Target, a Streptomyces killer toxin-like beta/gamma crystallin domain-containing protein from Actinomycetes: MAVLTALAGTLTTVLTASPAAAAGCYEGAVSFPTQNLTVGSIRYLPSASSYYTTSSRCSDIQIDLTNNGDVYWDVRLCWWGGTCKPYQLVRANAGYVILATQVLDGTKFTIQIYNSFDWDYPVGGKVAA

Starting nanobody: QVQLQESGGGLVEAGGSLRLSCLGSGLTSRIALMGWFRQAPGKEREFVASIFWKIGETNYADSVKGRFTISRDNAKNTVYLQMSSLKPEDTAVYYCAGVLHTPSRVWGQGTQVTVSS

Predicted structure:
């Protein structure tokens, strides 16, 4: 009876989603509010003077951009007190996009969003790390 | 619309150099990223190099690092690929491509580069 319950395929399949690993990563995501970003300027996340810290809930650093339109933003990850990864295009309203993989827990980082459009444009979203 | 036109291809001996140009026209203010791809006969199209249009940050395929340089002249709406230390395996049709901020991709018609031994 205990062996049947523990080895049940449907129960094992449900538990293989590992709620702590999968659900905890995105449930712990940190929102940043939608704000207008001026042409040619950089938005620093979480702010110009602070940082995010990676957790045991996520193995990767990911961002989910929210925007009123279907656009690409120029985005890069910067290690706190260190270098920045190259810019990449992140499509808004397309779910989480990976910025770095397999990052050690407790790693401090910031994210920069650059407005390379010819007009001011709002951006908001969530960071999962 | 954005249109792209490559030029500068041709025949060159191994070890030589060649400079490709890609002229953009139309709504070029919408370009986010420009790049070069190449396709040899019987092979899939492969990435060569890219440049973020306004930031100027570049990326290269491992096979061309140290030999090829991508650059841009925003005033002329032109992207360049300076190719040096050319090898026969660089023989391909080279395509200019652009990615727009309002997501879409634009391709040029291609320019042939042939590197003889």
């Amino acid at each position: 009876m205990a062996v049947l319950t523990a080895l049940a395929g449907t129960l094992t399949t449900v538990l293989t989603a590992s709620p702590a690993a999968a659900a905890g990563c995105y449930e712990g995501a940190v929102s940043f509010p939608t704000q207008n970003l001026t042409v040619g300027s950089i938005r620093y996340l979480p702010s110009a003077s602070s940082y995010y810290t990676t957790s045991s809930r996520c193995s990767d650093i990911q961002i989910d951009l929210t925007n009123n339109g279907d656009v690409y933003w120029d985005v890069r990850l910067c290690w706190w007190g260190g270098t920045c990864k190259p810019y990449q295009l992140v499509r808004a309203n397309a779910g989480y996009v990976i910025l770095a993989t397999q990052v050690l827990d407790g790693t401090k980082f910031t994210i920069q969003i650059y407005n390379s459009f010819d007009w001011d444009y709002p951006v908001g979203g969530k960071v999962a790390a | 619309q954005v249109q792209l036109q490559e030029s500068g291809g041709g025949l060159v001996e191994a070890g030589g150099s060649l400079r490709l140009s890609c002229l953009g026209s139309g709504l070029t203010s919408r370009i986010a990223l420009m790049g070069w791809f190449r396709q040899a006969p019987g092979k899939e199209r492969e990435f060569v190099a890219s440049i973020f249009w306004k930031i100027g940050e570049t990326n290269y395929a491992d096979s061309v690092k140290g030999r090829f340089t991508i650059s841009r002249d925003n005033a002329k709406n032109t992207v360049y690929l300076q190719m040096s230390s050319l090898k026969p395996e660089d023989t391909a049709v080279y395509y200019c491509a652009g990615v727009l901020h309002t997501p879409s991709r634009v391709w040029g018609q291609g320019t042939q580069v042939t590197v003889s031994s």

The nanobody's binding loops, CDR1, CDR2 and CDR3, meet a target site made of strand residues (Tyr72, Asp74, Gln88, Leu89, Arg91 and Tyr114) and loop residues (Asp70, Val71, Pro86, Tyr87 and Ser116 to Asp118). Numbering runs sequentially along each chain, with no antibody scheme. Every structure here is computed, and every outcome comes from comparing modelled interfaces, not from measurement. Each variant mutates the binder and is compared with the best design so far, initially the starting nanobody.

Binder Lys54, in CDR2, packs against target Ser116, hydrogen-bonds to its backbone and forms a salt bridge with Asp118. Binder Leu100, in CDR3, only grazes target Tyr72. Would Lys54→His with Leu100→Arg hurt the binder's predicted grip?

Result: Yes, it would weaken predicted binding greatly. The variant has no reliable placement on the target, and either mutation, or both, could be responsible.

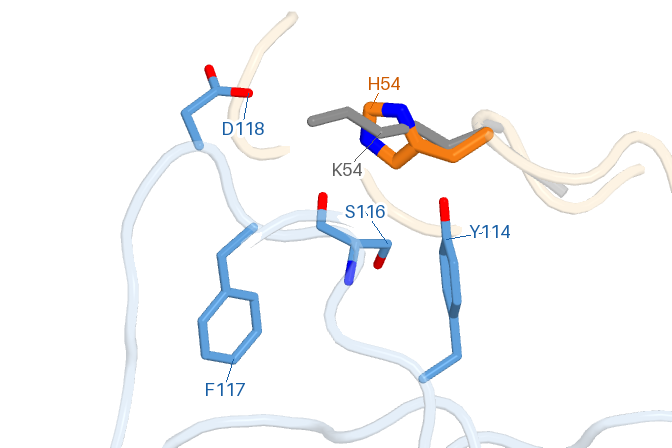
Lys54→His, overlaid on the earlier pose near Ser116 and Asp118, with the old side chain gray, the new one orange and target residues blue. These views use one predicted model apiece and draw its polar contacts as dashes; the text goes by what most predictions agree on, which may be fewer bonds.

Binder Phe52, in CDR2, lies against target Tyr87, Gln88 and Leu89. What's the likely effect of Phe52→Ser?

Result: Likely a large loss in binding, with the model unsure where the binder sits. A small, polar serine probably leaves bare the surface that the aromatic ring covers.

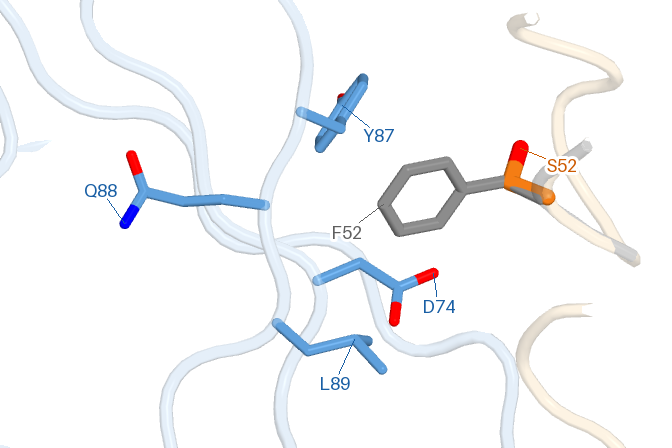
Phe52→Ser, overlaid on the earlier pose beside target Tyr87, Gln88 and Leu89.

Binder Glu57, in CDR2, packs against target Pro86 and Tyr87 and hydrogen-bonds to the Tyr87 backbone. Does Glu57→Asp bring about stronger predicted binding?

Result: No, predicted binding weakens sharply, and no dependable pose emerges. Aspartate keeps the charge but is one carbon shorter, so it may be unable to reach the backbone while packing as glutamate does.

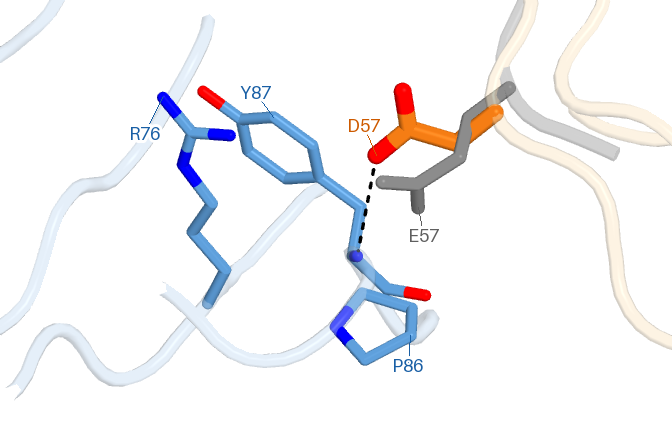
Glu57→Asp, with target Arg76, Pro86 and Tyr87.

Would Glu57→Phe, which puts a ring at that same contact with target Pro86 and Tyr87, be expected to hurt the binder's grip?

Result: Yes, it would weaken predicted binding, and the docking becomes uncertain. Rings often pack well against proline and tyrosine, but phenylalanine's side chain cannot accept the backbone hydrogen bond, which may matter more here.

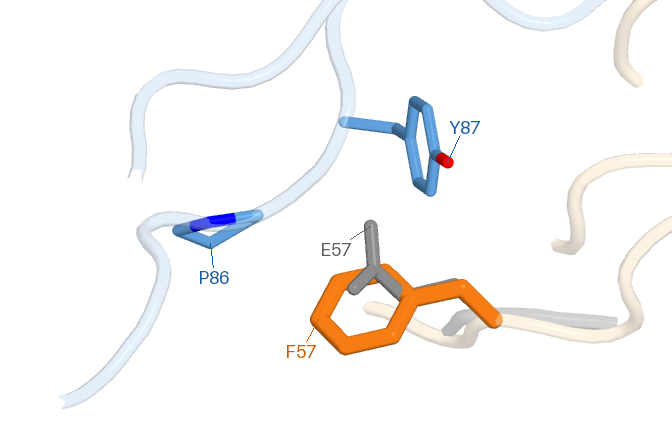
Glu57→Phe, with target Pro86 and Tyr87.

Binder Thr102, in CDR3, makes only glancing contact with target Asp70. What's the likely effect of Thr102→Gly?

Result: Likely a large loss in binding, with no settled pose. So faint a contact does not explain this. Glycine's flexibility may loosen the loop between binder His101 and Pro103, both of which engage the target.

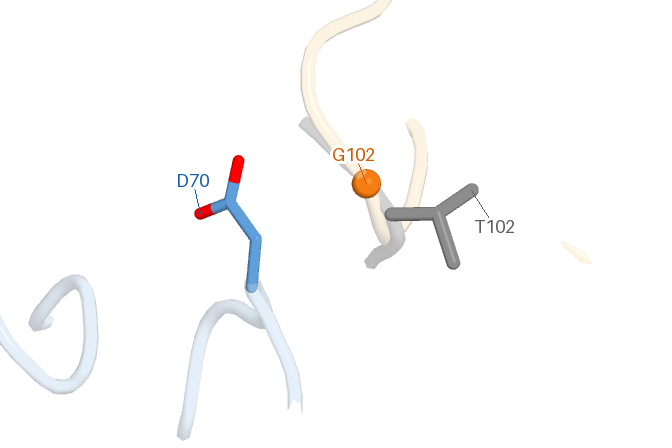
Thr102→Gly, overlaid on the earlier pose near target Asp70.

Binder His101, in CDR3, hydrogen-bonds to the backbone of target Tyr72, including through its own backbone. It also hydrogen-bonds to Ser116 and packs against Ser116 and Phe117. Does His101→Tyr bring about stronger predicted binding?

Result: No, predicted binding weakens, and the binder's position is left in doubt. Tyrosine's larger ring may be too wide and rigid to fit while preserving those hydrogen bonds.

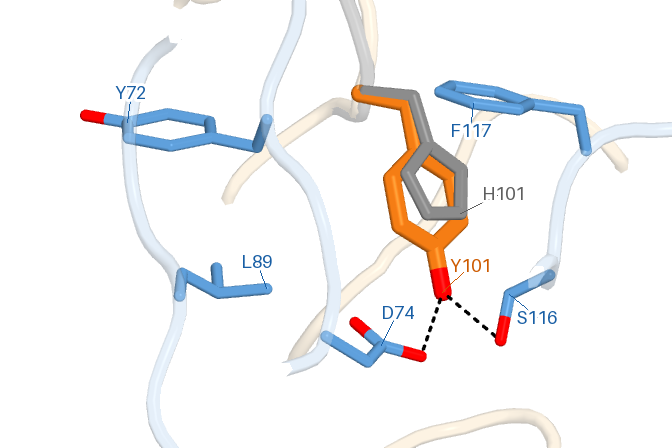
His101→Tyr, with target Tyr72, Asp74, Ser116 and Phe117.

Binder Ile55, in CDR2, nestles against target Asp74, Tyr87 and Tyr114. Would Ile55→Val hurt the binder's predicted grip?

Result: Yes, it would weaken predicted binding, and the model cannot place the variant with assurance. Valine is also branched and nonpolar, but with one carbon fewer it probably fills the space by the tyrosines less well.

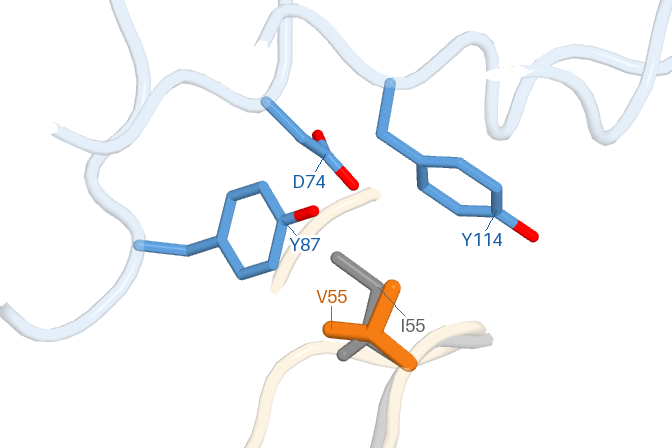
Ile55→Val, with target Asp74, Tyr87 and Tyr114.

Binder Leu33, in CDR1, rests on target Leu89, while binder Leu100 just brushes target Tyr72. What's the likely effect of Leu33→Thr with Leu100→Ile?

Result: Likely a large loss in binding, without a trustworthy pose. The smaller, more polar threonine could cover Leu89 poorly, and isoleucine's branching near the backbone could distort CDR3. Their effects cannot be separated.

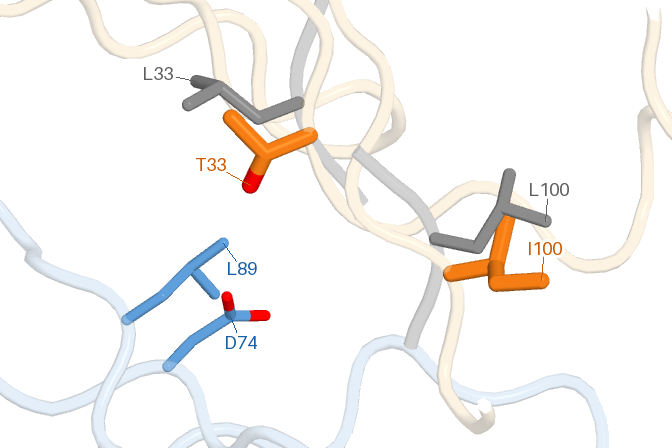
Leu33→Thr and Leu100→Ile, with target Asp74 and Leu89.

Does Ile55→Tyr, which enlarges the binder side chain facing target Asp74, Tyr87 and Tyr114, bring about stronger predicted binding?

Result: No, predicted binding drops steeply, and the model finds no convincing arrangement. Tyrosine probably overcrowds the spot. Together with the valine variant, this suggests a space closely matched to isoleucine.

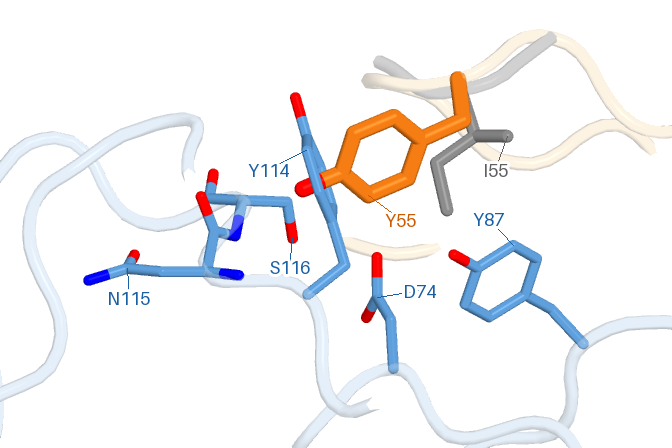
Ile55→Tyr, overlaid on the earlier pose among target Asp74, Tyr87 and Tyr114.

Binder Ser29, in CDR1, hydrogen-bonds to target Asp118. Binder Pro103, in CDR3, packs against target Asp70, Val71, Tyr72 and Arg91. Would Ser29→Gly with Pro103→Ile be expected to hurt the binder's grip?

Result: Yes, it would weaken predicted binding greatly, leaving the pose unresolved. The pair removes both a hydrogen-bonding hydroxyl and a ring that stiffens the backbone, and either loss could contribute.

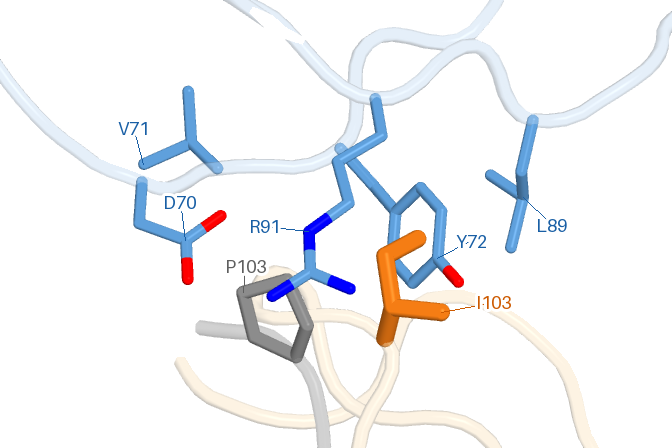
Pro103→Ile, overlaid on the earlier pose near target Asp70, Val71, Tyr72 and Arg91.

What's the likely effect of His101→Asn, at the binder position that hydrogen-bonds to target Tyr72 and Ser116 and leans on Phe117?

Result: Likely a large loss in binding, with no credible docking. Asparagine can mimic some of histidine's hydrogen bonds, but it may offer too little reach and packing surface here.

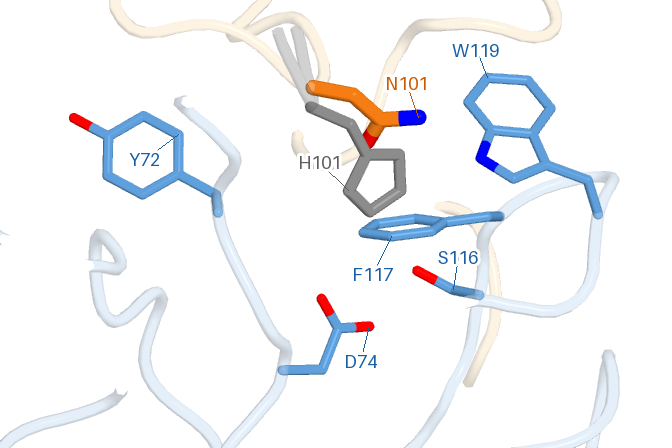
His101→Asn, overlaid on the earlier pose near target Tyr72, Ser116 and Phe117.

Does His101→Arg, at that same contact with target Tyr72, Ser116 and Phe117, bring about stronger predicted binding?

Result: Yes, much stronger binding is predicted, and this becomes the best design so far. Arg101 keeps the hydrogen bonds to the Tyr72 backbone and Ser116, still packs on Phe117, and adds a salt bridge with target Asp74. It no longer packs on Ser116, and binder Lys54 loses its hydrogen bond to that residue's backbone. The gain probably comes from a long, flexible side chain bringing positive charge to Asp74, which neither tyrosine nor asparagine can do.

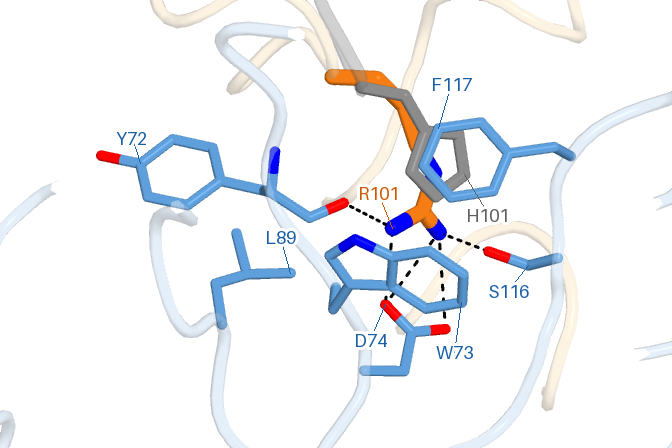
His101→Arg, with target Tyr72, Asp74, Ser116 and Phe117.

With Arg101 carried forward, binder Phe52 packs against target Asp74 as well as Tyr87, Gln88 and Leu89. Would Phe52→Met hurt the binder's predicted grip?

Result: Yes, it would weaken predicted binding greatly. Met52 touches the same target residues, and binder Lys54 regains its hydrogen bond to the Ser116 backbone. However, binder Glu57 stops packing on Tyr87, and binder Val99 on Leu89. Taken with the serine variant, this suggests that the flat, rigid ring supports the surrounding packing in a way that hydrophobicity alone cannot.

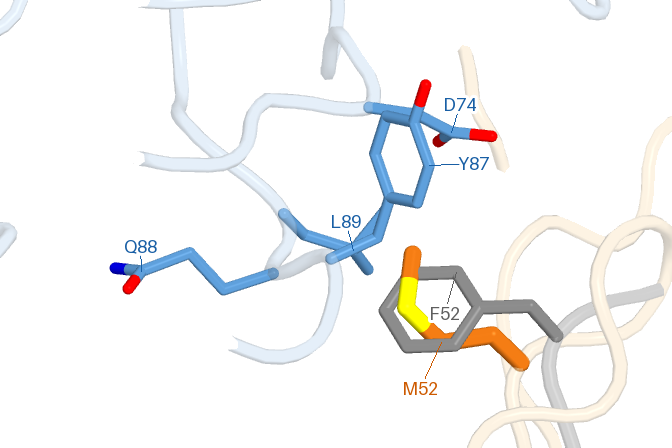
Phe52→Met, with target Asp74, Tyr87, Gln88 and Leu89.

In the best design so far, binder Pro103 sits against target Asp70, Tyr72 and Arg91. What's the likely effect of Pro103→Gln?

Result: Likely a large loss in binding, and the binder's placement becomes unreliable. Glutamine could hydrogen-bond to these neighbours, but proline's compact shape and hold on the loop probably count for more. The earlier variant containing isoleucine here is consistent with that.

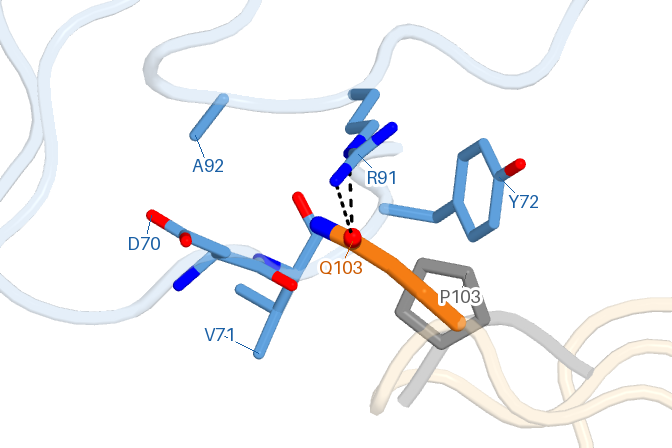
Pro103→Gln, with target Asp70, Val71, Tyr72 and Arg91.

Binder Glu57 still packs against target Pro86 and Tyr87 and hydrogen-bonds to the Tyr87 backbone. Does Glu57→Tyr bring about stronger predicted binding than that of the best design so far?

Result: No, predicted binding falls a long way, with no well-defined pose. Tyrosine can hydrogen-bond, but its hydroxyl is probably in the wrong place. The aspartate, phenylalanine and tyrosine variants together suggest that both glutamate's length and its acidic tip matter.

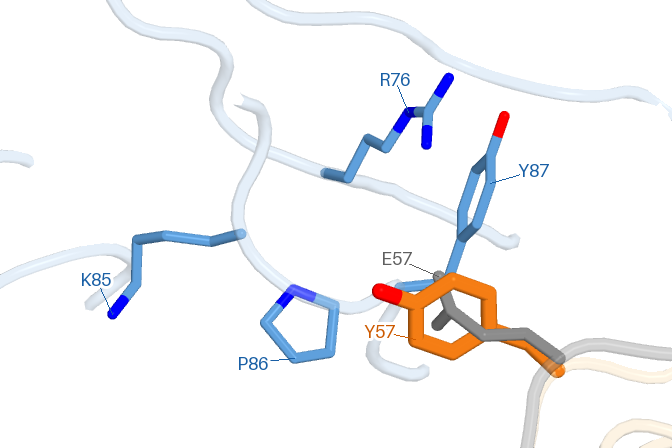
Glu57→Tyr, with target Lys85, Pro86 and Tyr87.

Binder Arg105, in CDR3, has no consistent contact with the target. Would Arg105→Glu be expected to hurt the binder's grip?

Result: No, it would improve predicted binding, and the variant becomes the best design so far, carrying Arg101 and Glu105. Glu105 has no consistent target contact in this variant either, so contacts do not explain the gain. The charge reversal may act indirectly, perhaps on the loop's shape.

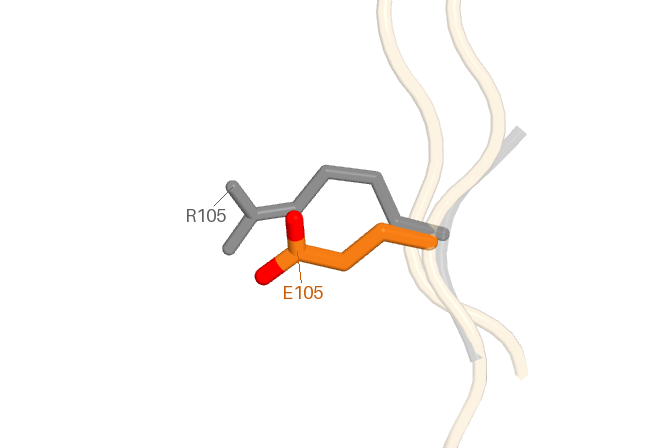
Arg105→Glu, with no target residue near enough to be drawn.

Binder Lys54 now packs against target Ser116 and forms a salt bridge with Asp118, while binder Leu100 still only skims target Tyr72. What's the likely effect of Lys54→Ile with Leu100→Met?

Result: Likely a gain in binding, and both mutations are kept. Ile54 packs on Ser116 but cannot form the salt bridge, and Met100 touches Tyr72 as lightly as leucine does. Binder Arg30, in CDR1, now packs against Asp118, forms a salt bridge with it and hydrogen-bonds to the Ser116 backbone. This handover may underlie the gain, though neither mutation can be credited alone. It also cautions against blaming the loss with Lys54→His and Leu100→Arg simply on the missing lysine.

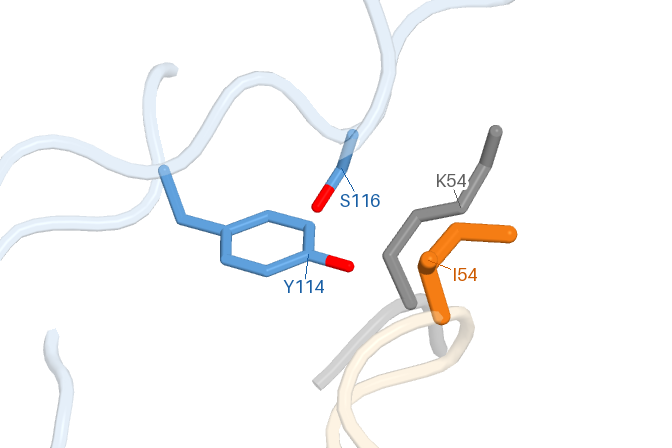
Lys54→Ile, with the earlier binder overlaid on the new pose near target Tyr114 and Ser116.

The best design overall carries Lys54→Ile, Leu100→Met, His101→Arg and Arg105→Glu. It is predicted to bind far better than the starting nanobody, and its interface is modelled with confidence.

Final nanobody: QVQLQESGGGLVEAGGSLRLSCLGSGLTSRIALMGWFRQAPGKEREFVASIFWIIGETNYADSVKGRFTISRDNAKNTVYLQMSSLKPEDTAVYYCAGVMRTPSEVWGQGTQVTVSS

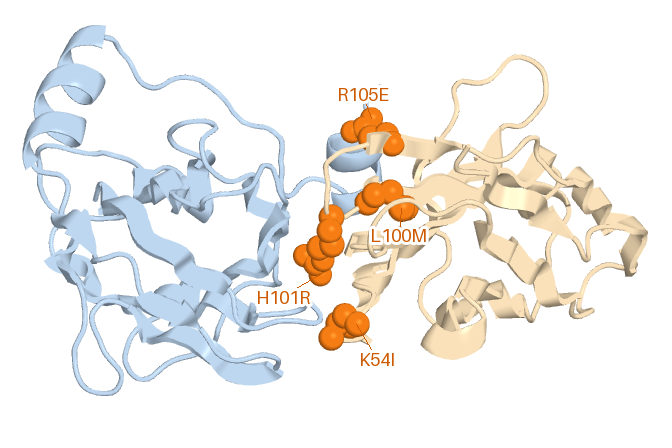
The whole final complex, with the target pale blue, the binder pale orange and the side chains that differ from the start as orange spheres.

In the final model, the target's N-terminal helix also lies against the binder. Binder Leu33, Phe37, Phe47 and Ser50 pack on target Leu7, and binder Ala97, Val99 and Trp107 on target Val3. Binder Glu105 packs on target Ala2 and Val3 and hydrogen-bonds to the backbone of Val3 and Leu4. No variant isolates the value of these contacts.

For this target, the predictions favor a closely fitted nonpolar core: an aromatic ring at binder position 52 over target Tyr87 to Leu89, and isoleucine at 55 against Tyr87 and Tyr114, with binder Ala32, Leu33 and Val99 covering target Leu89. Around that core, they favor arginine at binder position 101 to reach target Asp74, glutamate at 57 for the Tyr87 backbone, and a positive partner for target Asp118, which binder Arg30 supplies in the final design. In CDR3 they also favor threonine at 102, proline at 103 and glutamate over arginine at 105, while isoleucine at 54 and methionine at 100 are supported only as a pair. They argue against giving up the ring at 52, shrinking or enlarging 55, putting a shorter or aromatic side chain at 57, using asparagine or tyrosine at 101, and loosening CDR3 at 102 or 103.